The target is a protein from Thermoprotei archaea that contains an NADH:ubiquinone oxidoreductase 30 kDa subunit domain, and the sequence used may be only that domain. The binding site spans the edge of a strand, neighboring helices and several loops, and is engaged by a 66-residue minibinder. Every structure and binding effect described here is predicted by computation, not measured.

Target sequence: MREEEIVEELKKKLGGVLKEVKIQRARRVTIVVDREHYKEVLKALKDMGVDFLEAITGVDAGDHFEVIAHVGRDISVAVKALVPKDDPRVDSVVDIFRGAELYEREAWEMLGIIFEGNPRLRRAFLPEDWPEGVYPLRKDYRPEHPKPLR

Starting binder sequence: GRKFKSEEEVYERYLELLSELGDFEVERGFVIKKKLKDYSIWNAFFFIKDEDGEEMSDLIRFYVRN

A model of the two together, with the target as the first chain:
Amino acid sequence: MREEEIVEELKKKLGGVLKEVKIQRARRVTIVVDREHYKEVLKALKDMGVDFLEAITGVDAGDHFEVIAHVGRDISVAVKALVPKDDPRVDSVVDIFRGAELYEREAWEMLGIIFEGNPRLRRAFLPEDWPEGVYPLRKDYRPEHPKPLR
Amino acid sequence: GRKFKSEEEVYERYLELLSELGDFEVERGFVIKKKLKDYSIWNAFFFIKDEDGEEMSDLIRFYVRN
């Protein structure tokens, strides 16, 4: 399925919820939604055959968090969910992509974003003596522990 | 805290975490270590396949004190 066809089909089904849809270059599509529509867009993409999960990442954008799912093999589609910092939660997509669990767990551990429906939001990646409630990928993190490279 | 002496130990830790989710086939991709002043970041990339044949990639970062 070509990137133009994916964009057209998404706009037909979900155009009212897409804040941004852009073909960045050949085989690369970016989609922006409010967090309430994140799972819905990913389900639609999977139903269209865009069903390979590459990654889920969290980002501190300053005044909000972002959760970005990268899906596809030949076509790369980035679905960016806008997540408010004062209620930092979004639906888990583990029921769509079983391998999402560890990515979501990492984003929770590094940023404190809660993935509703993820069964195992617990420490796995930071050192055992890392203080609770200290999130190294947040912009306000003070560096005894510099931000990891991304 | 936990330290990794080799890429194999990173792989073993990943398999331990993945076993909590279920039975997956795992193909190693690569492991890259980035050393910073007070800690190191081990970036590990894998391809995995579940029991139903669904494939995905997994890029995991472990943070370890130097």

Each candidate carries mutations in the binder and is compared with the reference, the best design up to that point. The first reference is the starting binder.

## Candidate 1: E55Y

Binder E55, on strand 3, lies against target F52 and R73 and forms a salt bridge with R73. Carrying E55Y, the binder is predicted to attach less firmly, and the reference stands. No reliable bound arrangement emerges. Tyrosine cannot supply the negative charge that pairs with R73, a likely cause.

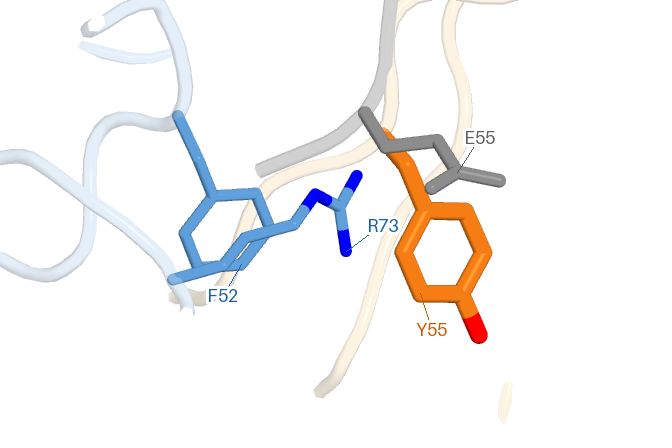
E55Y is shown near target F52 and R73, with the old side chain gray, the new one orange and target residues blue. Only one of the repeated predictions is pictured each time, with dashes for its possible hydrogen bonds; a bond that most other predictions lack is treated as absent in the text.

## Candidate 2: S57K

Binder S57, on strand 3, touches target F52, pairs backbones with L53, and hydrogen-bonds to Y103 and the backbone of target E54. In the S57K variant, the predicted hold is weaker, and the mutation is dropped. The binder's placement becomes uncertain. A long, charged lysine probably fits poorly where a small hydroxyl reaches the target's main chain.

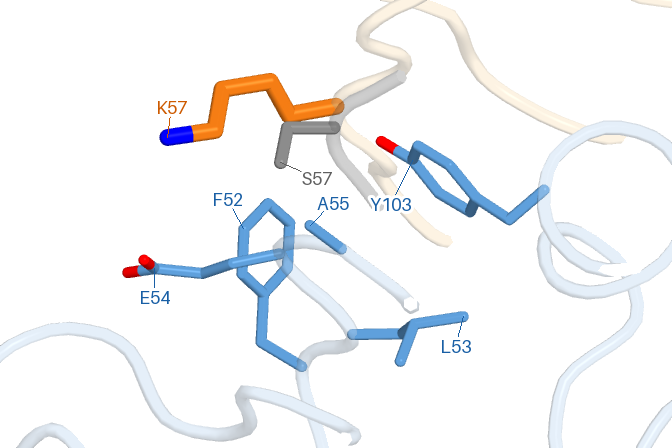
S57K is shown with target F52, L53, E54, A55 and Y103.

## Candidate 3: M56N

Binder M56, on strand 3, rests against target L53 and G99. With M56N, the complex is expected to form less readily, so methionine stays. The model settles on no dependable complex. Asparagine may suit this spot poorly, but there are no new contacts to show why.

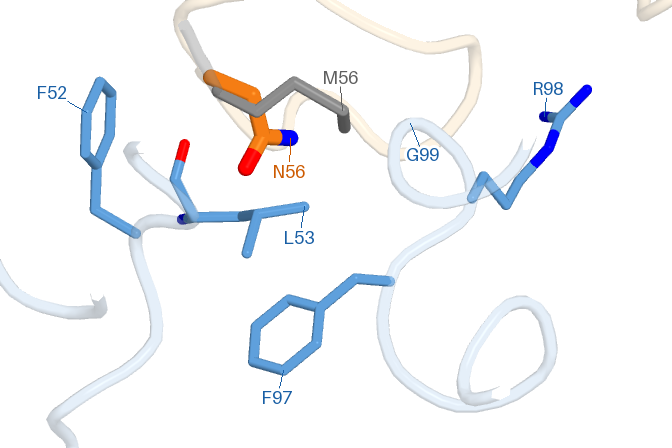
M56N is overlaid on the earlier design's pose, near target F52, L53, F97, R98 and G99.

## Candidate 4: K34L/Y39L

Binder K34, on strand 1, and Y39, on strand 2, have no persistent target contact. With K34L/Y39L, modelled binding holds about steady, and neither mutation is kept. L34 stays off the interface, while L39 meets target W130 and binder D38 reaches Y141 and P143. Binder R65 trades target P127 and D129 for W130, so gains and losses may cancel.

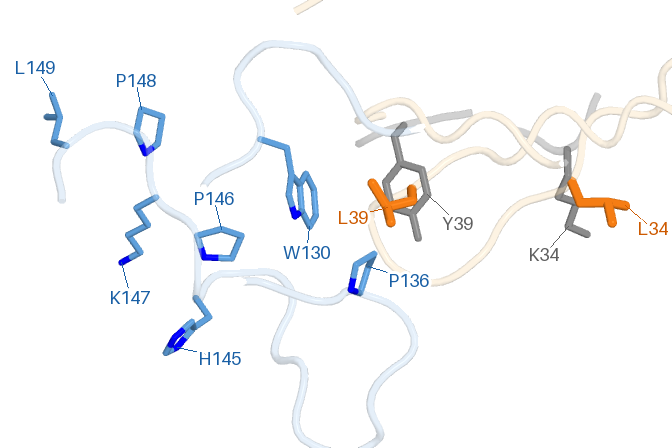
K34L/Y39L is shown with target W130, P136 and H145 through L149.

## Candidate 5: E20W/K34W/I60W

Binder E20, on helix 1, forms salt bridges with target R105 and R122 and a backbone hydrogen bond to R120. Binder I60, on strand 3, touches target F125, and K34 has no partner. Under E20W/K34W/I60W, predicted binding suffers, and the reference is retained. No trustworthy pose results. Lost charge pairing and crowding by tryptophan are both plausible, but the three mutations cannot be separated.

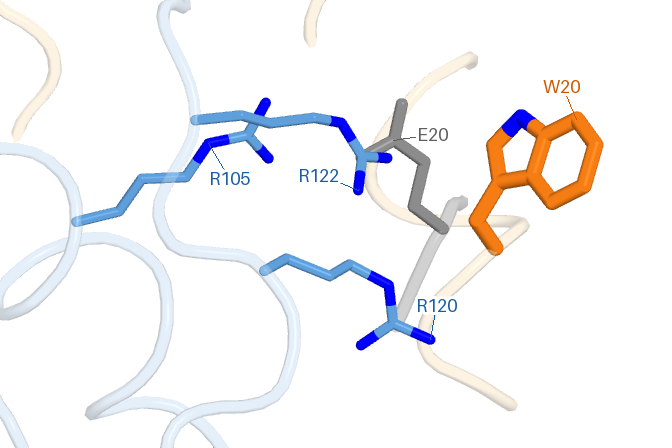
E20W is overlaid on the earlier design's pose, beside target R105, R120 and R122.

## Candidate 6: L17I/M56Y

Binder L17, on helix 1, sits against target L102, A124 and F125, while M56 touches L53 and G99. Carrying L17I/M56Y, the binder is expected to attach less firmly, and both mutations are discarded. Its position on the target is unresolved. Isoleucine's branching near the backbone or tyrosine's bulk could each disturb the fit.

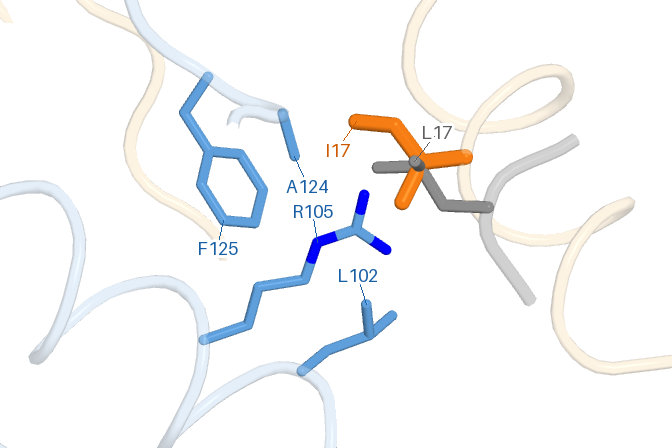
L17I is shown with target L102, R105, A124 and F125.

## Candidate 7: R61Y

Binder R61, on strand 3, meets target E106 through a salt bridge and a backbone hydrogen bond. In the R61Y variant, the computed hold is weaker, so arginine stays. The model cannot place the binder with confidence. The likely cost is leaving E106 without its positive partner.

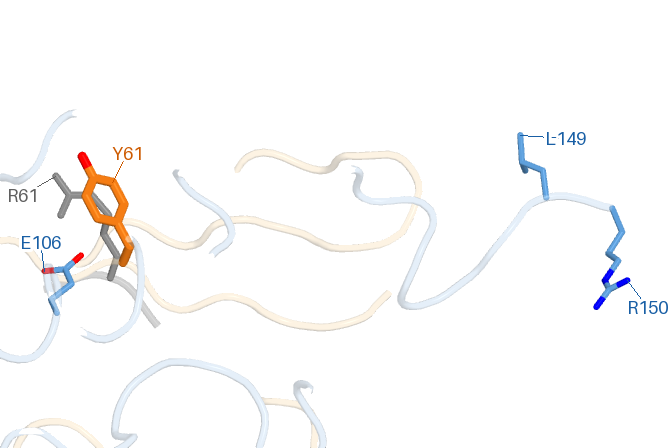
R61Y is shown with target E106, L149 and R150.

## Candidate 8: D58Q/I60M

Binder D58, on strand 3, lies against target Y103 and makes a backbone hydrogen bond to it, while I60 touches F125. With D58Q/I60M, the complex is predicted to form far more readily, and this candidate becomes the reference.

Q58 keeps the bond to Y103 and adds one to the backbone of target G99. M60 reaches L102 and Y103 as well as F125. Binder Y63 gains target P127, and R65 stops packing on D129. An amide donor and a flexible nonpolar chain both appear to suit this surface, though their shares of the gain are unknown.

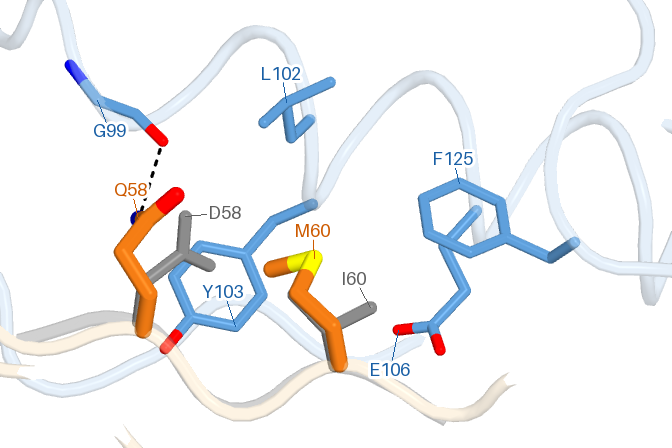
D58Q/I60M is shown with target G99, L102, Y103, E106 and F125.

## Candidate 9: R13D/E51R

In the new reference, binder R13, on helix 1, hydrogen-bonds to the backbone of target A124, and binder E51, in a loop, forms a salt bridge with target R98. With R13D/E51R, modelled binding drops sharply, and the pair is rejected. Both positions lose contact, and the binder adopts a different pose. Repulsion between R51 and R98 may contribute, but neither charge reversal is tested alone.

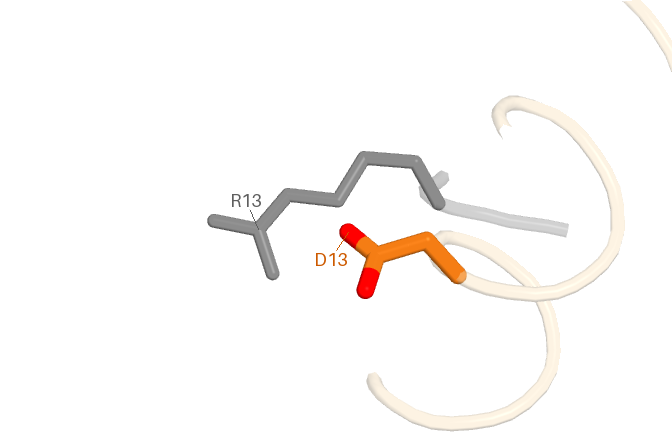
R13D is shown with the old binder overlaid on the new pose and no target residue close enough to draw.

## Candidate 10: Y14A

Binder Y14, on helix 1, touches target L102. Under Y14A, predicted binding improves, and the mutation joins the reference.

A14 has no lasting target contact, but binder Y39 now meets target K147 and L149 and hydrogen-bonds to the K147 backbone. Binder R13, L21 and E54 lose polar links to target A124, R98 and K46, respectively. Removing the ring may let the binder settle differently, although the contacts do not clearly explain the gain.

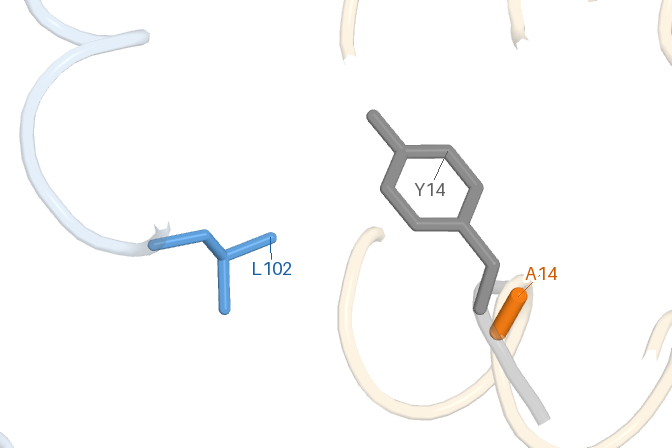
Y14A is shown beside target L102.

## Candidate 11: L36Y/Q58L

Binder L36, in a loop, touches target R150. Binder Q58 lies against target G99 and Y103 and hydrogen-bonds to the G99 backbone. Carrying L36Y/Q58L, the binder is predicted to attach far less firmly, and the reference stands.

Y36 makes no regular contact, and L58 keeps the packing but cannot make the side-chain hydrogen bond. Binder L17 also loses target L102, and D38 loses its salt bridge with K147. The missing amide is a plausible cause, but L36Y may share responsibility.

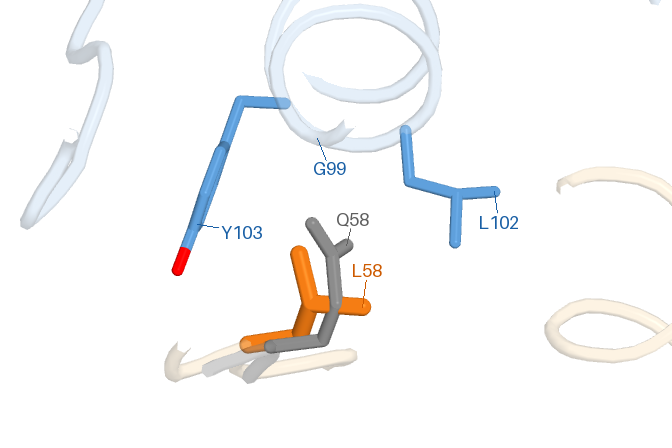
Q58L is shown with target G99, L102 and Y103.

## Candidate 12: K37E

Binder K37, in a loop, has no consistent target partner. In the K37E variant, the predicted hold is essentially unchanged, and lysine is retained. E37 only grazes target R150, probably too loosely for the opposite charges to matter.

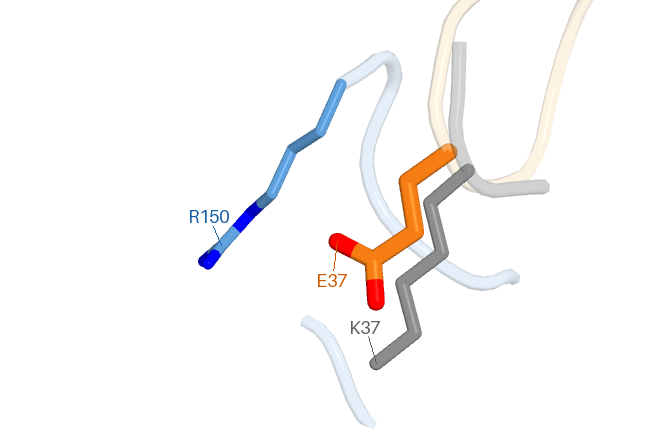
K37E is shown near target R150.

## Candidate 13: Y63D

Binder Y63, on strand 3, lies against target M110, P127 and L149 and pairs backbones with F125. With Y63D, the complex is expected to form far less readily, so tyrosine stays. D63 has no stable contact, and the binder docks differently. A short, charged side chain probably cannot replace a ring on this nonpolar patch, and the backbone pairing is lost with it.

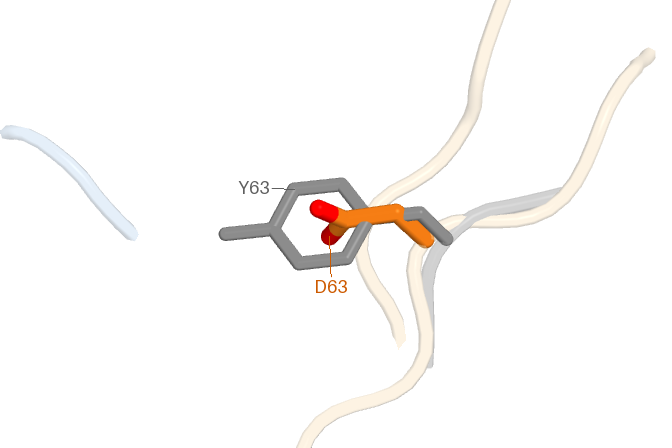
Y63D is shown with the old binder overlaid on the new pose and no target residue within drawing range.

## Candidate 14: K37E/E54D

Neither binder K37 nor binder E54, on strand 3, keeps a target contact in the current reference. With K37E/E54D, modelled binding stays about level, and the reference is unchanged. Both new residues also lack regular partners, which fits the neutral result.

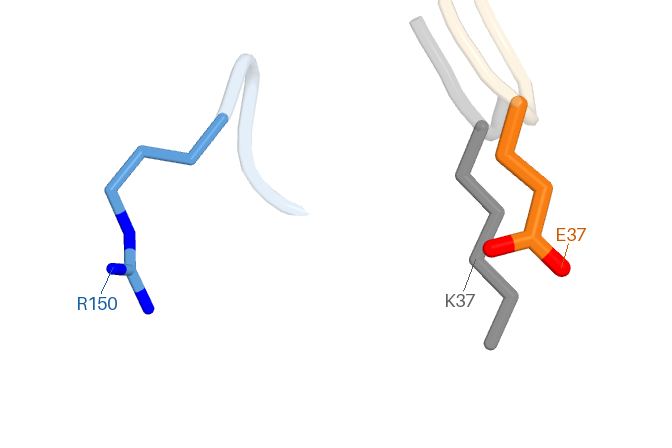
The K37E mutation of this candidate is shown near target R150.

## Candidate 15: E51D/L59V

Binder E51 forms a salt bridge with target R98, and binder L59, on strand 3, makes a backbone hydrogen bond to target Y103. Under E51D/L59V, predicted binding suffers greatly, and neither mutation is kept.

D51 only brushes R98, while V59 preserves the backbone bond. Binder D38 loses its contacts with target K147, and Y39 its hydrogen bond there. The shorter acid may fall short of R98, but an effect of valine cannot be excluded.

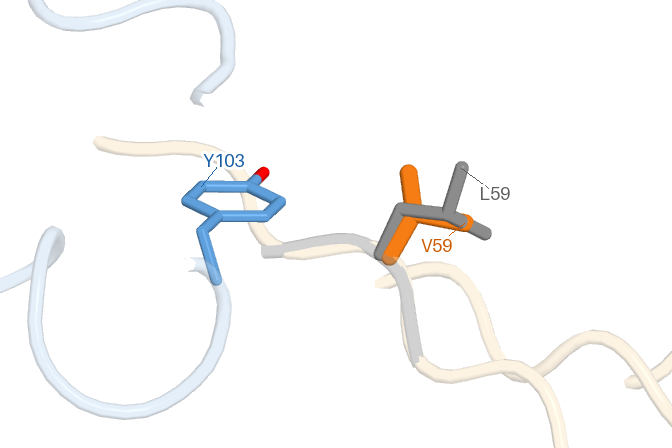
L59V is shown beside target Y103.

## Candidate 16: Q58E

Binder Q58 touches target G99 and Y103 and hydrogen-bonds to the G99 backbone. Carrying Q58E, the binder is predicted to attach far less firmly, so glutamine stays.

E58 still touches G99 but loses the hydrogen bond and Y103, and the polar links from binder D38 and Y39 to target K147 disappear. Glutamate is nearly the same size but lacks an amide donor, as do aspartate and leucine. That donor is probably what matters here, although the added charge may also cost.

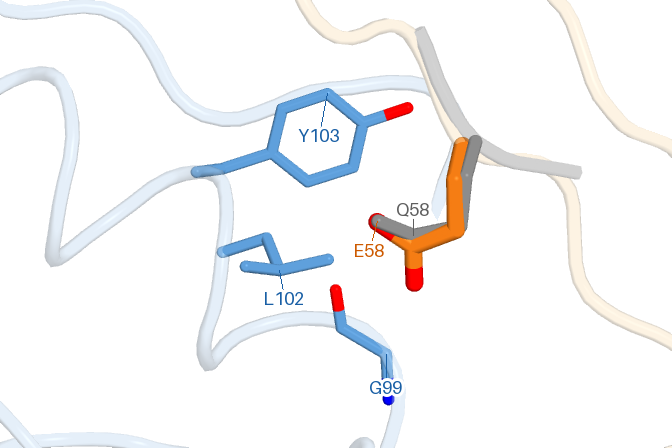
Q58E is shown with target G99, L102 and Y103.

## Candidate 17: R2A/E54D/M56S

Binder R2, in a loop, touches target E128. Binder E54 has no partner, and M56 now only skims target F52 and G99. In the R2A/E54D/M56S variant, the predicted hold is stronger, and this candidate becomes the reference.

A2 leaves the interface, D54 forms a salt bridge with target K46, and S56 touches L53 and hydrogen-bonds to its backbone. Binder E55 and S57 pack on target F52, and E55 pairs backbones with L53, while Q58 stops packing on G99. Serine, smaller than the other residues tried at 56, may let the strands draw closer. It cannot be credited alone, however, even though E54D had little predicted effect alongside K37E.

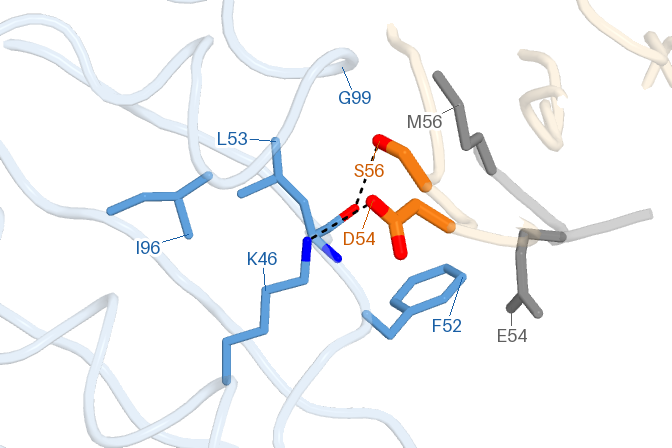
E54D/M56S is shown with target K46, F52, L53, I96 and G99.

## The final design and what the target favors

Candidate 17 is the best design overall, carrying R2A/Y14A/E54D/M56S/D58Q/I60M. Its interface is modelled with confidence, and its predicted binding is far stronger than that of the starting binder.

Final binder sequence: GAKFKSEEEVYERALELLSELGDFEVERGFVIKKKLKDYSIWNAFFFIKDEDGDESSQLMRFYVRN

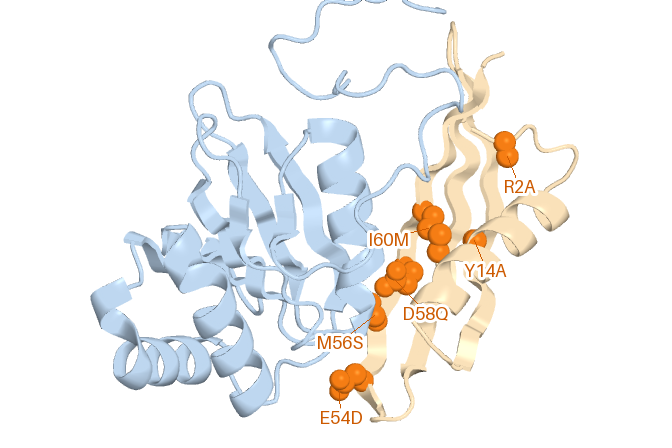
The final complex is shown with the target pale blue, the binder pale orange and side chains that differ from the start as orange spheres.

The predictions favor a binder whose strand 3 pairs backbones with target L53, through positions 55 and 57, and with F125, through position 63. Along that strand they favor serine at 57 and probably 56, an amide at 58 for the G99 backbone, and an aromatic ring at 63 for M110 and P127. Nonpolar binder residues L17, L18, L21, M60 and F62 cover the patch around target L102 and F125.

Around this core, the favored charges complement the target: acids at binder 20 for R105 and R122, at 55 for R73, and near 50 and 51 for R98, with arginine at 61 for E106. The predictions argue against removing the charge at 55 or 61, lysine at 57, asparagine at 56, and acids at 58 or 63. Bulky rings at 20, 56 and 60 are also suspect, though tested only in combination, whereas alanine is preferred to tyrosine at 14.